Antibody Fv design against ribosomal protein uS17

The target was small ribosomal subunit protein uS17 from Gammaproteobacteria.

Target sequence: MSESEKKIRTVTGRVVSAKGEKSVTVSVERLVPHALYGKITRKTTKVRAHDEQGDASEGDLVVLTPSRPMSKSKSWQVLKVVEKAPV

Starting Fv, with heavy (H:) and light (L:) chains each numbered sequentially: VH: EVQLLESGGGVVQPGGSLRLSCAASGFSFILYEMNWVRQAPGRGLEWVSAIGPDPDTKYYADSVKGRFTISRDNSKNTLYLQMNSLRAEDTAVYYCAKESPLEFGGRFYSLIDYWGQGTLVTVSS VL: DIVMTQSPLSLPVTPGEPASISCRSSQSLLDSNGTSLLDWYLQKPGQSPQLLIYLASNRYSGVPDRFSGSGSGTDFTLKISRVEAEDVGVYYCMQNLQLPLTFGQGTRLEIK

Computed backbone of the complex, before any changes:
Amino acid sequence: MSESEKKIRTVTGRVVSAKGEKSVTVSVERLVPHALYGKITRKTTKVRAHDEQGDASEGDLVVLTPSRPMSKSKSWQVLKVVEKAPV
Amino acid sequence: EVQLLESGGGVVQPGGSLRLSCAASGFSFILYEMNWVRQAPGRGLEWVSAIGPDPDTKYYADSVKGRFTISRDNSKNTLYLQMNSLRAEDTAVYYCAKESPLEFGGRFYSLIDYWGQGTLVTVSS
Amino acid sequence: DIVMTQSPLSLPVTPGEPASISCRSSQSLLDSNGTSLLDWYLQKPGQSPQLLIYLASNRYSGVPDRFSGSGSGTDFTLKISRVEAEDVGVYYCMQNLQLPLTFGQGTRLEIK
Repeated sequence: MSESEKKIRTVTGRVVSAKGEKSVTVSVERLVPHALYGKITRKTTKVRAHDEQGDASEGDLVVLTPSRPMSKSKSWQVLKVVEKAPV
Repeated sequence: EVQLLESGGGVVQPGGSLRLSCAASGFSFILYEMNWVRQAPGRGLEWVSAIGPDPDTKYYADSVKGRFTISRDNSKNTLYLQMNSLRAEDTAVYYCAKESPLEFGGRFYSLIDYWGQGTLVTVSS
Repeated sequence: DIVMTQSPLSLPVTPGEPASISCRSSQSLLDSNGTSLLDWYLQKPGQSPQLLIYLASNRYSGVPDRFSGSGSGTDFTLKISRVEAEDVGVYYCMQNLQLPLTFGQGTRLEIK
């Protein structure tokens, strides 16, 4: 009866390191409320992501999705490489 | 400064077509999900369509599925809405809107935090 | 689809007095973390919508602290502690829990 569809939350960023086995570091931009003052700021941070397919290389644009079951030290996984690094 | 500028609105007969454009500047366009939201004259807001940073990830309201196509050209920082088989009920101001990831309480959410000025589409005989 | 219902639809207010707008959803807007995915927008005359309150109760950057949001699950309230002339416009709640994104009908705030 319900036709509801939950949004899948993703973030997108540039791979800044792909030196680990099936592991990449991605620079992402997001809004963050300040802990004390509550004001929203725009932050760029680096997150570790699992790259099961091994498709992501340094400089690539990737879409990330949350991934708790993959690793305790990684909260993200590469969902798709959407742009390969320019020449 | 984030800027979104819609264009391509106009008057068209029922069954006709229009292509809307939204020129984006002041942010890294390729990183963000983009939305179209419309507002019929004197009426409230209605979400129409969304597209991810991945141009293949597209969503539509049921009222426009099969008739409207959202797309983006990341090299030109431009969002598009191709509207076919237009009906009188599609008459509205169409807004382009940027959706930003938000980290809150250790989780990721999203906000539609910037809107363009809108472009008017009138479908009338 | 989640139906969003606002009341009142028209709200005349004397400057300096408080205002309160109700928004009710046809389904709970809580996620698994207990966060309610309800946002408030203001559309001033002749302008596009602007974000005021996100996730039920958090003010967006640049929003005066006379605006506050409250509520959880299905019942939400936007309050303005002292209405100013610049607060005139139409207020919308929007759910961001699921697609399609849906808005309330709008509440038109006017100065008496």

All structures and outcomes were computational predictions, and none was measured.

Round 1. The mutation H:p.Glu33Lys reversed the charge of a CDR-H1 residue that only grazed target Lys7. Predicted binding was about the same, so the starting design remained the running best. The new lysine sat near the like charge of target Lys7, apparently too peripherally for repulsion to matter.

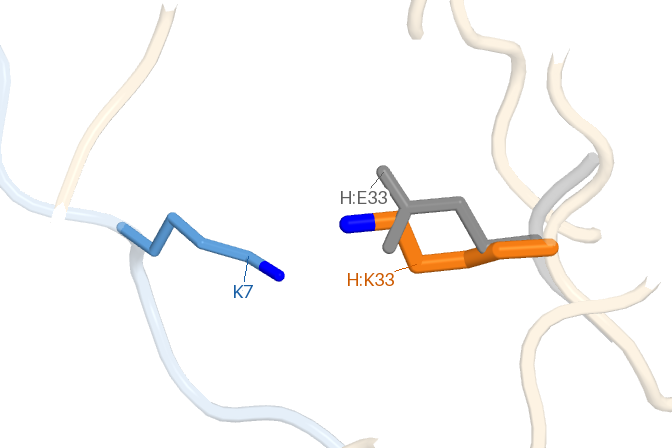
H:p.Glu33Lys is shown beside target Lys7, with the old side chain gray, the new one orange and the target blue. The close-ups each come from a single predicted structure, whose polar contacts are dashed; the discussion ignores those that don't recur across predictions.

Round 2. In CDR-H3, H:p.Glu103Tyr replaced a glutamate that lay against target Arg30, formed a salt bridge with it and shared a backbone hydrogen bond with target Leu31. The variant was predicted to bind worse and was dropped. Tyrosine kept the packing and the backbone bond, which pointed to the missing charge pair as the cost.

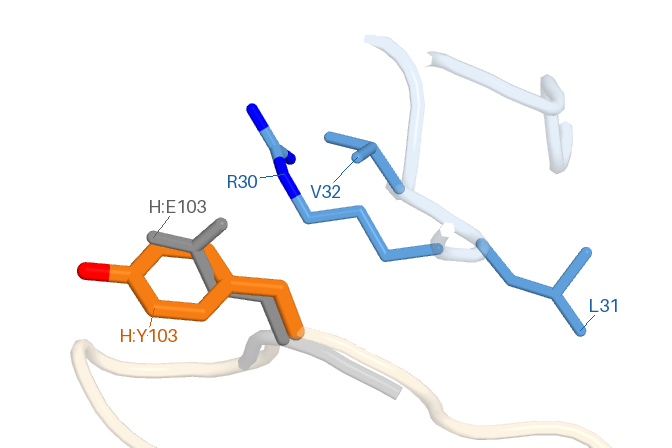
H:p.Glu103Tyr is shown with target Arg30, Leu31 and Val32.

Round 3. H:p.Ser28Asn and H:p.Ile30Val came together in CDR-H1, where the serine had no stable target contact and the isoleucine rested on target Leu61. Predicted to bind better, this design became the running best. H:Asn28 brushed target Glu29, and H:Val30 stayed on target Leu61. Elsewhere, H:Tyr59 gained packing against target Glu5, while L:Asn96 lost its backbone hydrogen bond to target Arg9. These shifts did not clearly explain the gain, and neither mutation was tested alone.

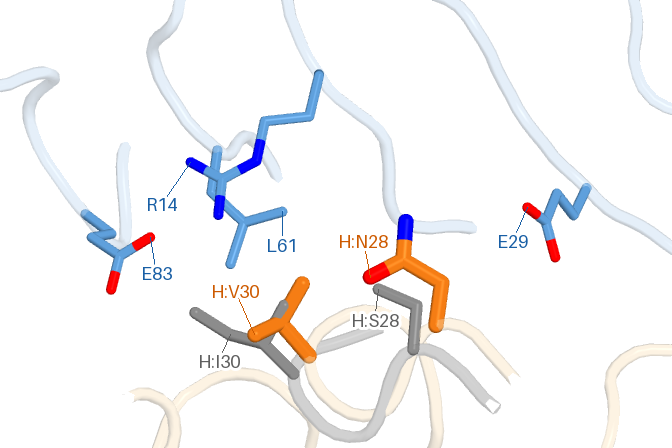
H:p.Ser28Asn and H:p.Ile30Val appear with target Arg14, Glu29, Leu61 and Glu83.

Round 4. H:p.Leu31His changed a CDR-H1 leucine lying across target Thr12, Gly13 and Glu29, and H:p.Gly106Asp changed a CDR-H3 glycine with no lasting contact. The pair was predicted to bind worse and was discarded. Histidine retained only target Thr12, and aspartate skimmed target Ser71 and Lys74. Packing on target Val82 and Pro33 was lost elsewhere, although L:Asn96 regained its bond to target Arg9. Poorer coverage by the more polar histidine was a plausible cause, as was the loss of glycine's flexibility.

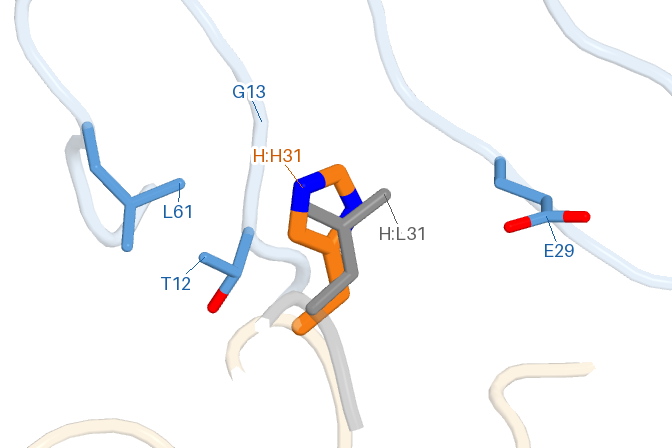
H:p.Leu31His is drawn with target Thr12, Gly13, Glu29 and Leu61.

Round 5. H:p.Pro53Val altered a CDR-H2 contact with target Thr12, alongside L:p.Tyr54Ser at a framework position packed against target Ile40. Modelled binding was worse, and neither was kept. Valine still met target Thr12, but serine hardly reached target Ile40, and among other rearrangements L:Ser61 lost its hydrogen bond to that residue's backbone. Stripping an aromatic ring from a hydrophobic contact may have hurt, though the proline's part could not be separated.

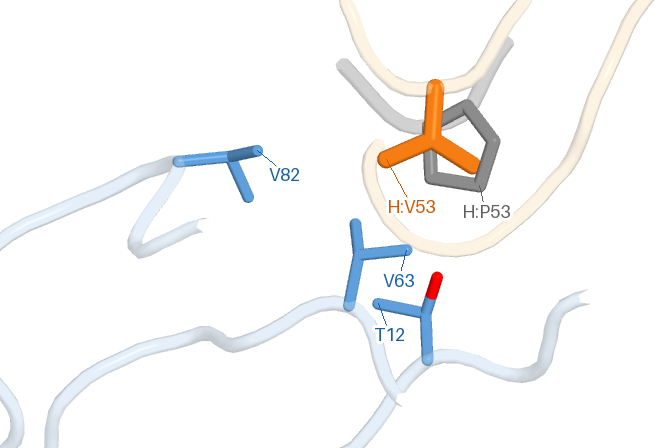
H:p.Pro53Val appears with target Thr12, Val63 and Val82.

Round 6. H:p.Pro101Arg replaced a CDR-H3 proline that leaned on target Arg30 and bonded backbone to backbone with target Leu31. Predicted binding hardly moved, so proline stayed. Arginine preserved that bond, packed against target Val11 and hydrogen-bonded to the backbone of target Thr10. Those gains may have been offset as H:Glu99 lost its salt bridge to target Lys7 and H:Phe104 left target Pro33.

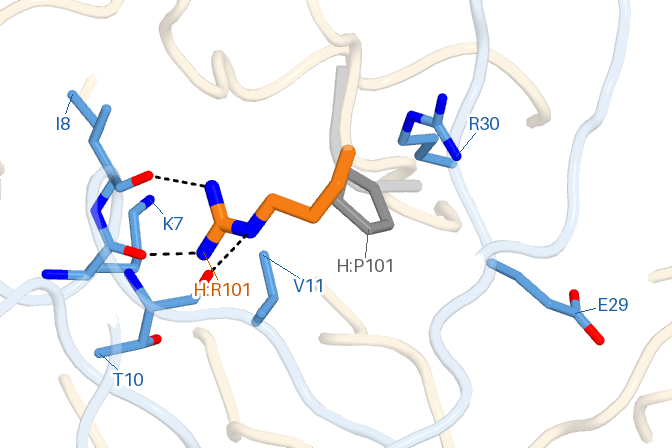
H:p.Pro101Arg is shown among target residues including Lys7, Thr10, Val11 and Arg30.

Round 7. Next door, H:p.Ser100Arg exchanged a serine that sat against target Leu31. This design was predicted to bind far worse and was rejected. It could not be placed reliably on the target, so its contacts were unknown. A long, charged side chain may simply not have fitted where serine did.

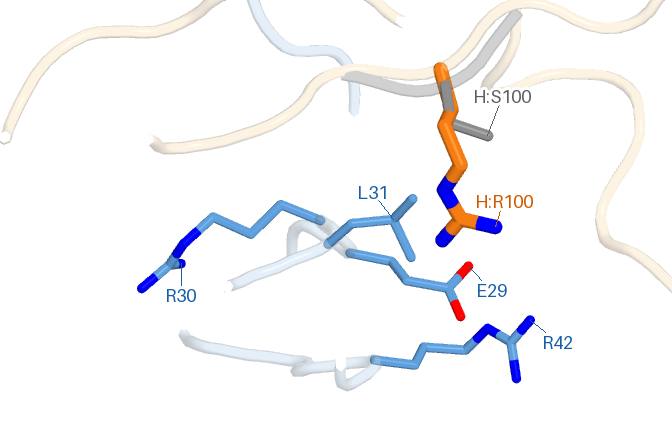
H:p.Ser100Arg is drawn with target Glu29, Arg30, Leu31 and Arg42.

Round 8. H:p.Glu103Ile replaced the glutamate paired with target Arg30, and L:p.Asn96Ile replaced a CDR-L3 asparagine hydrogen-bonded to target Lys7. The prediction was for far worse binding, and the running best stood. H:Ile103 kept the packing and backbone bond without the salt bridge, while L:Ile96 made no persistent contact. The result fitted the need for an acid suggested by round 2, though both lost polar interactions could have contributed.

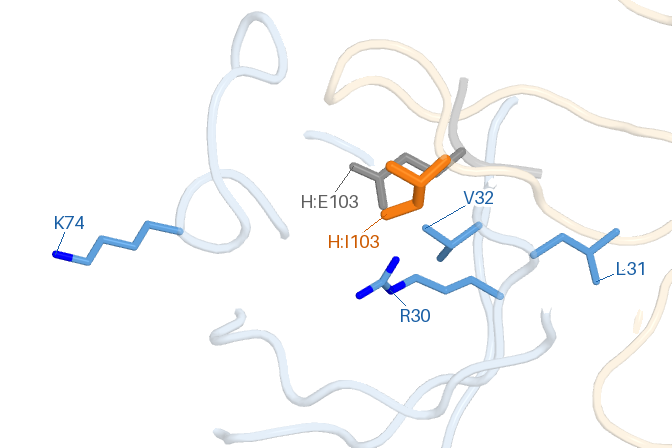
H:p.Glu103Ile appears with target Arg30, Leu31, Val32 and Lys74.

Round 9. H:p.Arg107Asn and H:p.Phe108Tyr changed CDR-H3 neighbours: an arginine that grazed target Arg9 and a phenylalanine set against target Arg30 and Trp76. The design was predicted to bind better, and both mutations were carried forward. H:Asn107 had no stable contact, whereas H:Tyr108 packed against target Val11, Arg30 and Trp76 and hydrogen-bonded to that arginine. The added hydroxyl, the removal of a positive charge near a basic surface, or both could have helped.

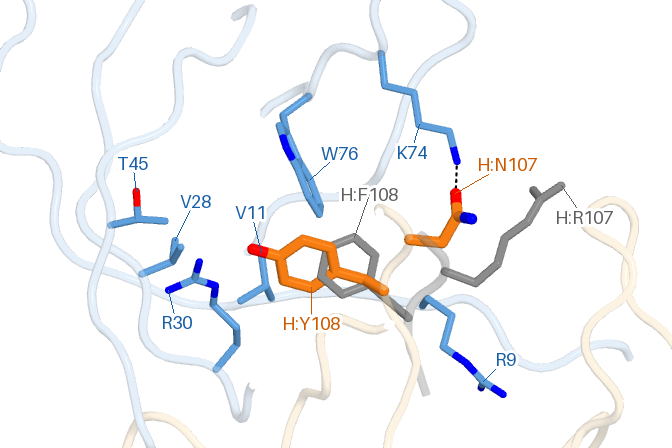
H:p.Arg107Asn and H:p.Phe108Tyr are shown among target residues including Arg9, Val11, Arg30 and Trp76.

Round 10. H:p.Leu31Ile substituted an isomer for the leucine then touching target Thr12 and Glu29. With predicted binding essentially level, leucine was retained. Isoleucine made the same contacts, although L:Gln98 came away from target Ser4. Either aliphatic shape seemed to suit this patch.

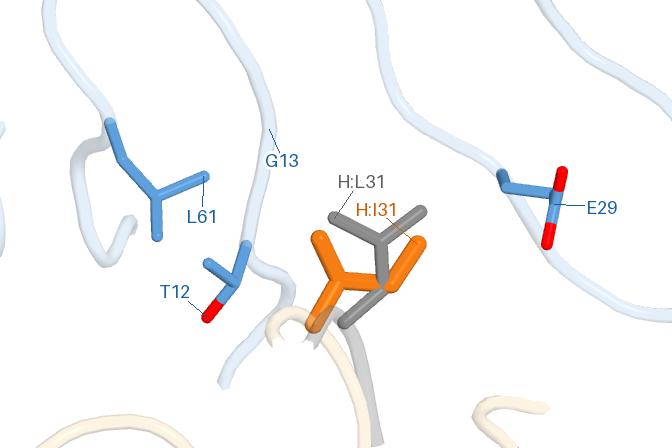
H:p.Leu31Ile is drawn with target Thr12, Gly13, Glu29 and Leu61.

Round 11. H:p.Tyr109Gln, at a CDR-H3 position just reaching target Arg9, was combined with L:p.Arg59His, at a CDR-L2 position without a regular target partner. The variant was predicted to bind about as well and was not adopted. Both new residues remained similarly uninvolved, probably explaining the indifference, although L:Ser61 lost its bond to the backbone of target Ile40.

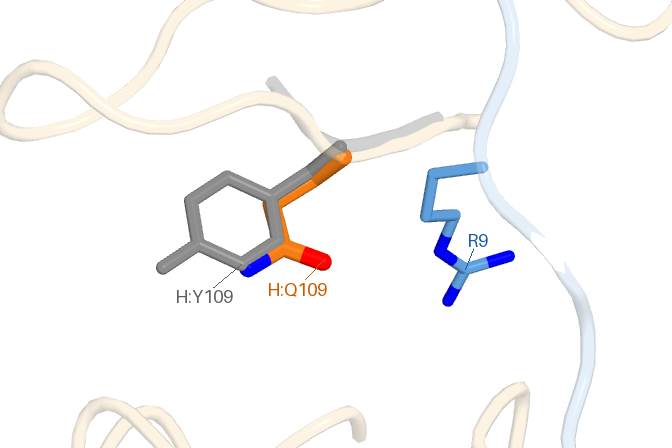
H:p.Tyr109Gln appears beside target Arg9.

Round 12. H:p.Glu33Asp shortened the glutamate that brushed target Lys7, and H:p.Asn107Asp put a charge on a residue with no settled contact. No appreciable change in binding was predicted, and neither was kept. H:Asp33 lacked a stable contact, H:Asp107 formed a salt bridge with target Arg9, and H:Phe104 slipped off target Pro33. The bridge may only have repaid the lost packing or the cost of desolvating its charges.

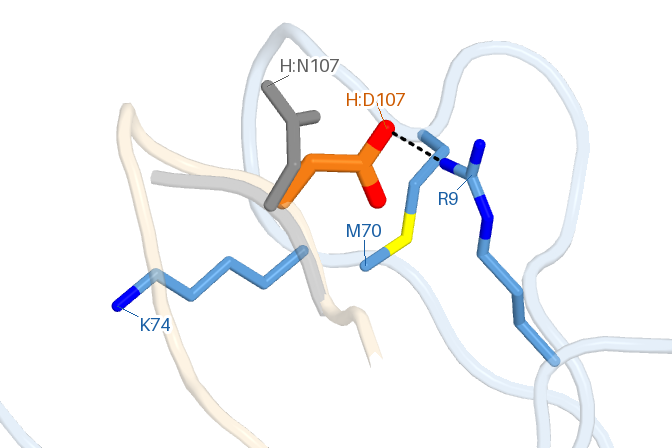
H:p.Asn107Asp is shown with target Arg9, Met70 and Lys74.

Round 13. H:p.Asp54Glu lengthened a CDR-H2 acid that packed against target Lys80 and Val82 and formed a salt bridge with the lysine. Predicted binding was far worse, so aspartate stayed. Glutamate made the same contacts, and the only loss was distant packing between L:Gln98 and target Ser4, also lost without penalty in round 10. The contacts did not explain the drop.

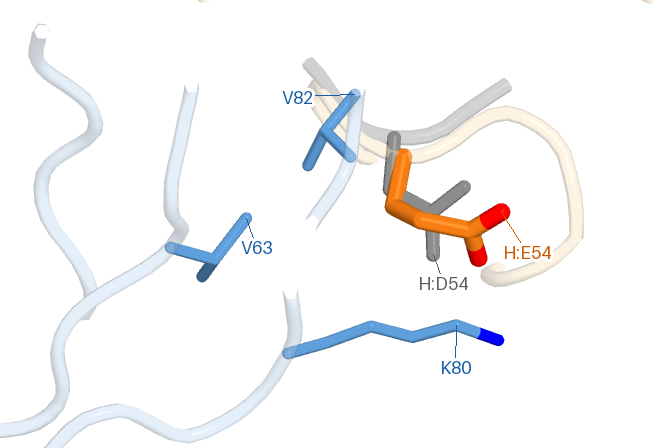
H:p.Asp54Glu is drawn with target Val63, Lys80 and Val82.

Round 14. In CDR-L3, L:p.Leu99His replaced a leucine whose backbone hydrogen-bonded to that of target Glu5. The variant was predicted to bind better and took over as the running best. Histidine kept the bond and packed against target Lys7, a contact leucine had made in the starting design but no longer held. L:Gln98 again left target Ser4. A polar ring may have suited this highly charged target loop better than an aliphatic side chain.

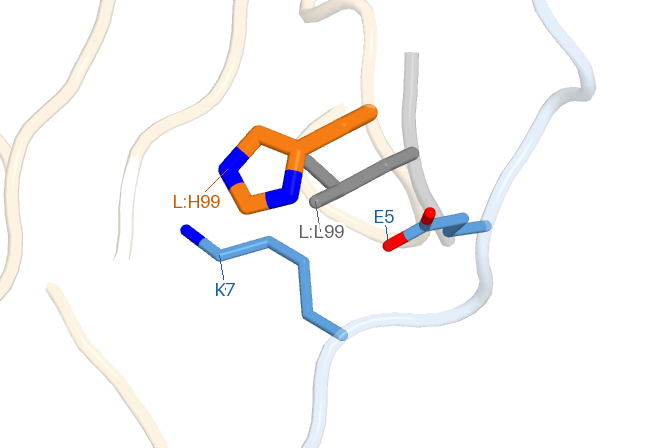
L:p.Leu99His appears with target Glu5 and Lys7.

Round 15. L:p.Tyr60Phe removed the hydroxyl from a CDR-L2 tyrosine resting on target Ile40. Binding was predicted to be much the same, leaving the running best in place. Phenylalanine packed on the same residue, suggesting that the ring supplied the useful contact.

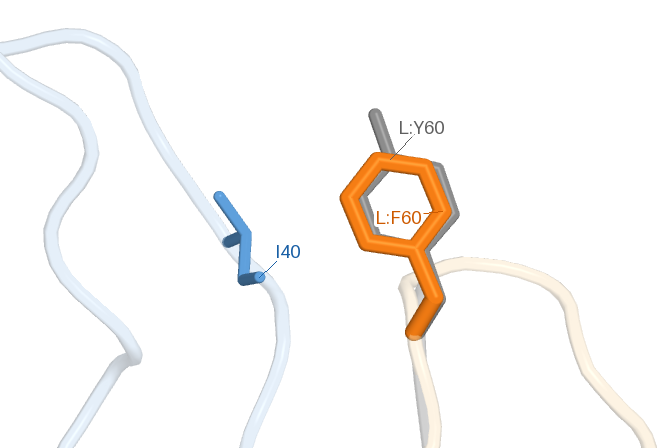
L:p.Tyr60Phe is shown beside target Ile40.

Round 16. L:p.Tyr60Lys exchanged that same ring on target Ile40 for a flexible, charged chain. This variant was predicted to bind worse and was set aside. Lysine scarcely met target Ile40, although H:Leu111 gained packing on target Leu31. Together with round 15, this implied a preference for a broad nonpolar face here.

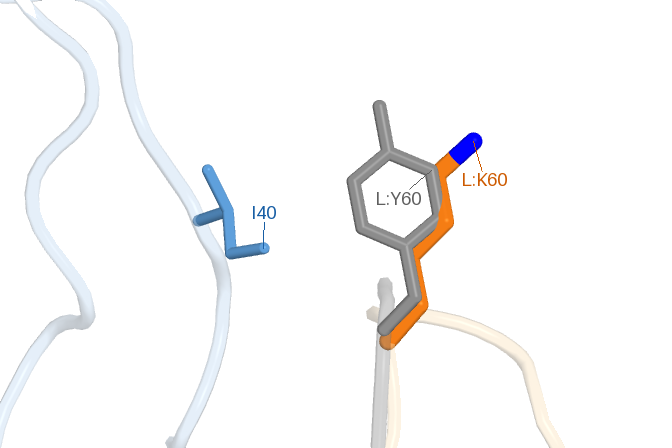
L:p.Tyr60Lys is shown beside target Ile40.

The best design overall came from round 14 and carried H:p.Ser28Asn, H:p.Ile30Val, H:p.Arg107Asn, H:p.Phe108Tyr and L:p.Leu99His. It was predicted to bind far better than the starting design, with a confidently modelled interface.

Final sequence: VH: EVQLLESGGGVVQPGGSLRLSCAASGFNFVLYEMNWVRQAPGRGLEWVSAIGPDPDTKYYADSVKGRFTISRDNSKNTLYLQMNSLRAEDTAVYYCAKESPLEFGGNYYSLIDYWGQGTLVTVSS VL: DIVMTQSPLSLPVTPGEPASISCRSSQSLLDSNGTSLLDWYLQKPGQSPQLLIYLASNRYSGVPDRFSGSGSGTDFTLKISRVEAEDVGVYYCMQNLQHPLTFGQGTRLEIK

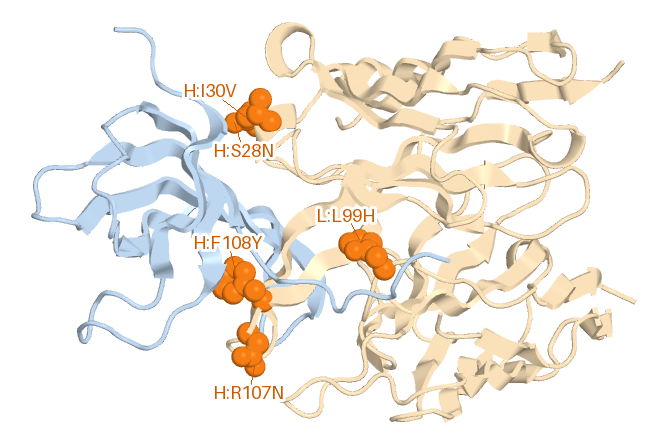
The final complex is shown with the target pale blue, the binder pale orange and side chains that differ from the start as orange spheres.

The predictions favored a CDR-H3 that bonded through the backbones of H:Pro101 and H:Glu103 to the target strand at Leu31. Around that pairing they favored a small residue at H:Ser100, an acid at H:Glu103 facing target Arg30, and an aromatic ring against target Val11, Arg30 and Trp76. H:Tyr108 supplied that ring, though its benefit was never separated from that of H:Asn107.

On the flanks, the preferred designs had aspartate specifically at H:Asp54 against target Lys80, and leucine or isoleucine at H:Leu31 over target Thr12. The rings of L:Tyr54 and L:Tyr60 covered target Ile40, with phenylalanine serving equally at the latter. Polar L:Asn96 and L:His99 joined the acidic H:Glu99 around target Lys7.

The changes to avoid, by these predictions, were a bulky cation at H:Ser100, a longer acid at H:Asp54, loss of the charge at H:Glu103 and loss of aromatic cover on target Ile40. Despite the target's basic surface, an extra salt bridge at the rim came with no predicted gain, so preserving the existing charge pairs and packing appeared more useful than adding acids.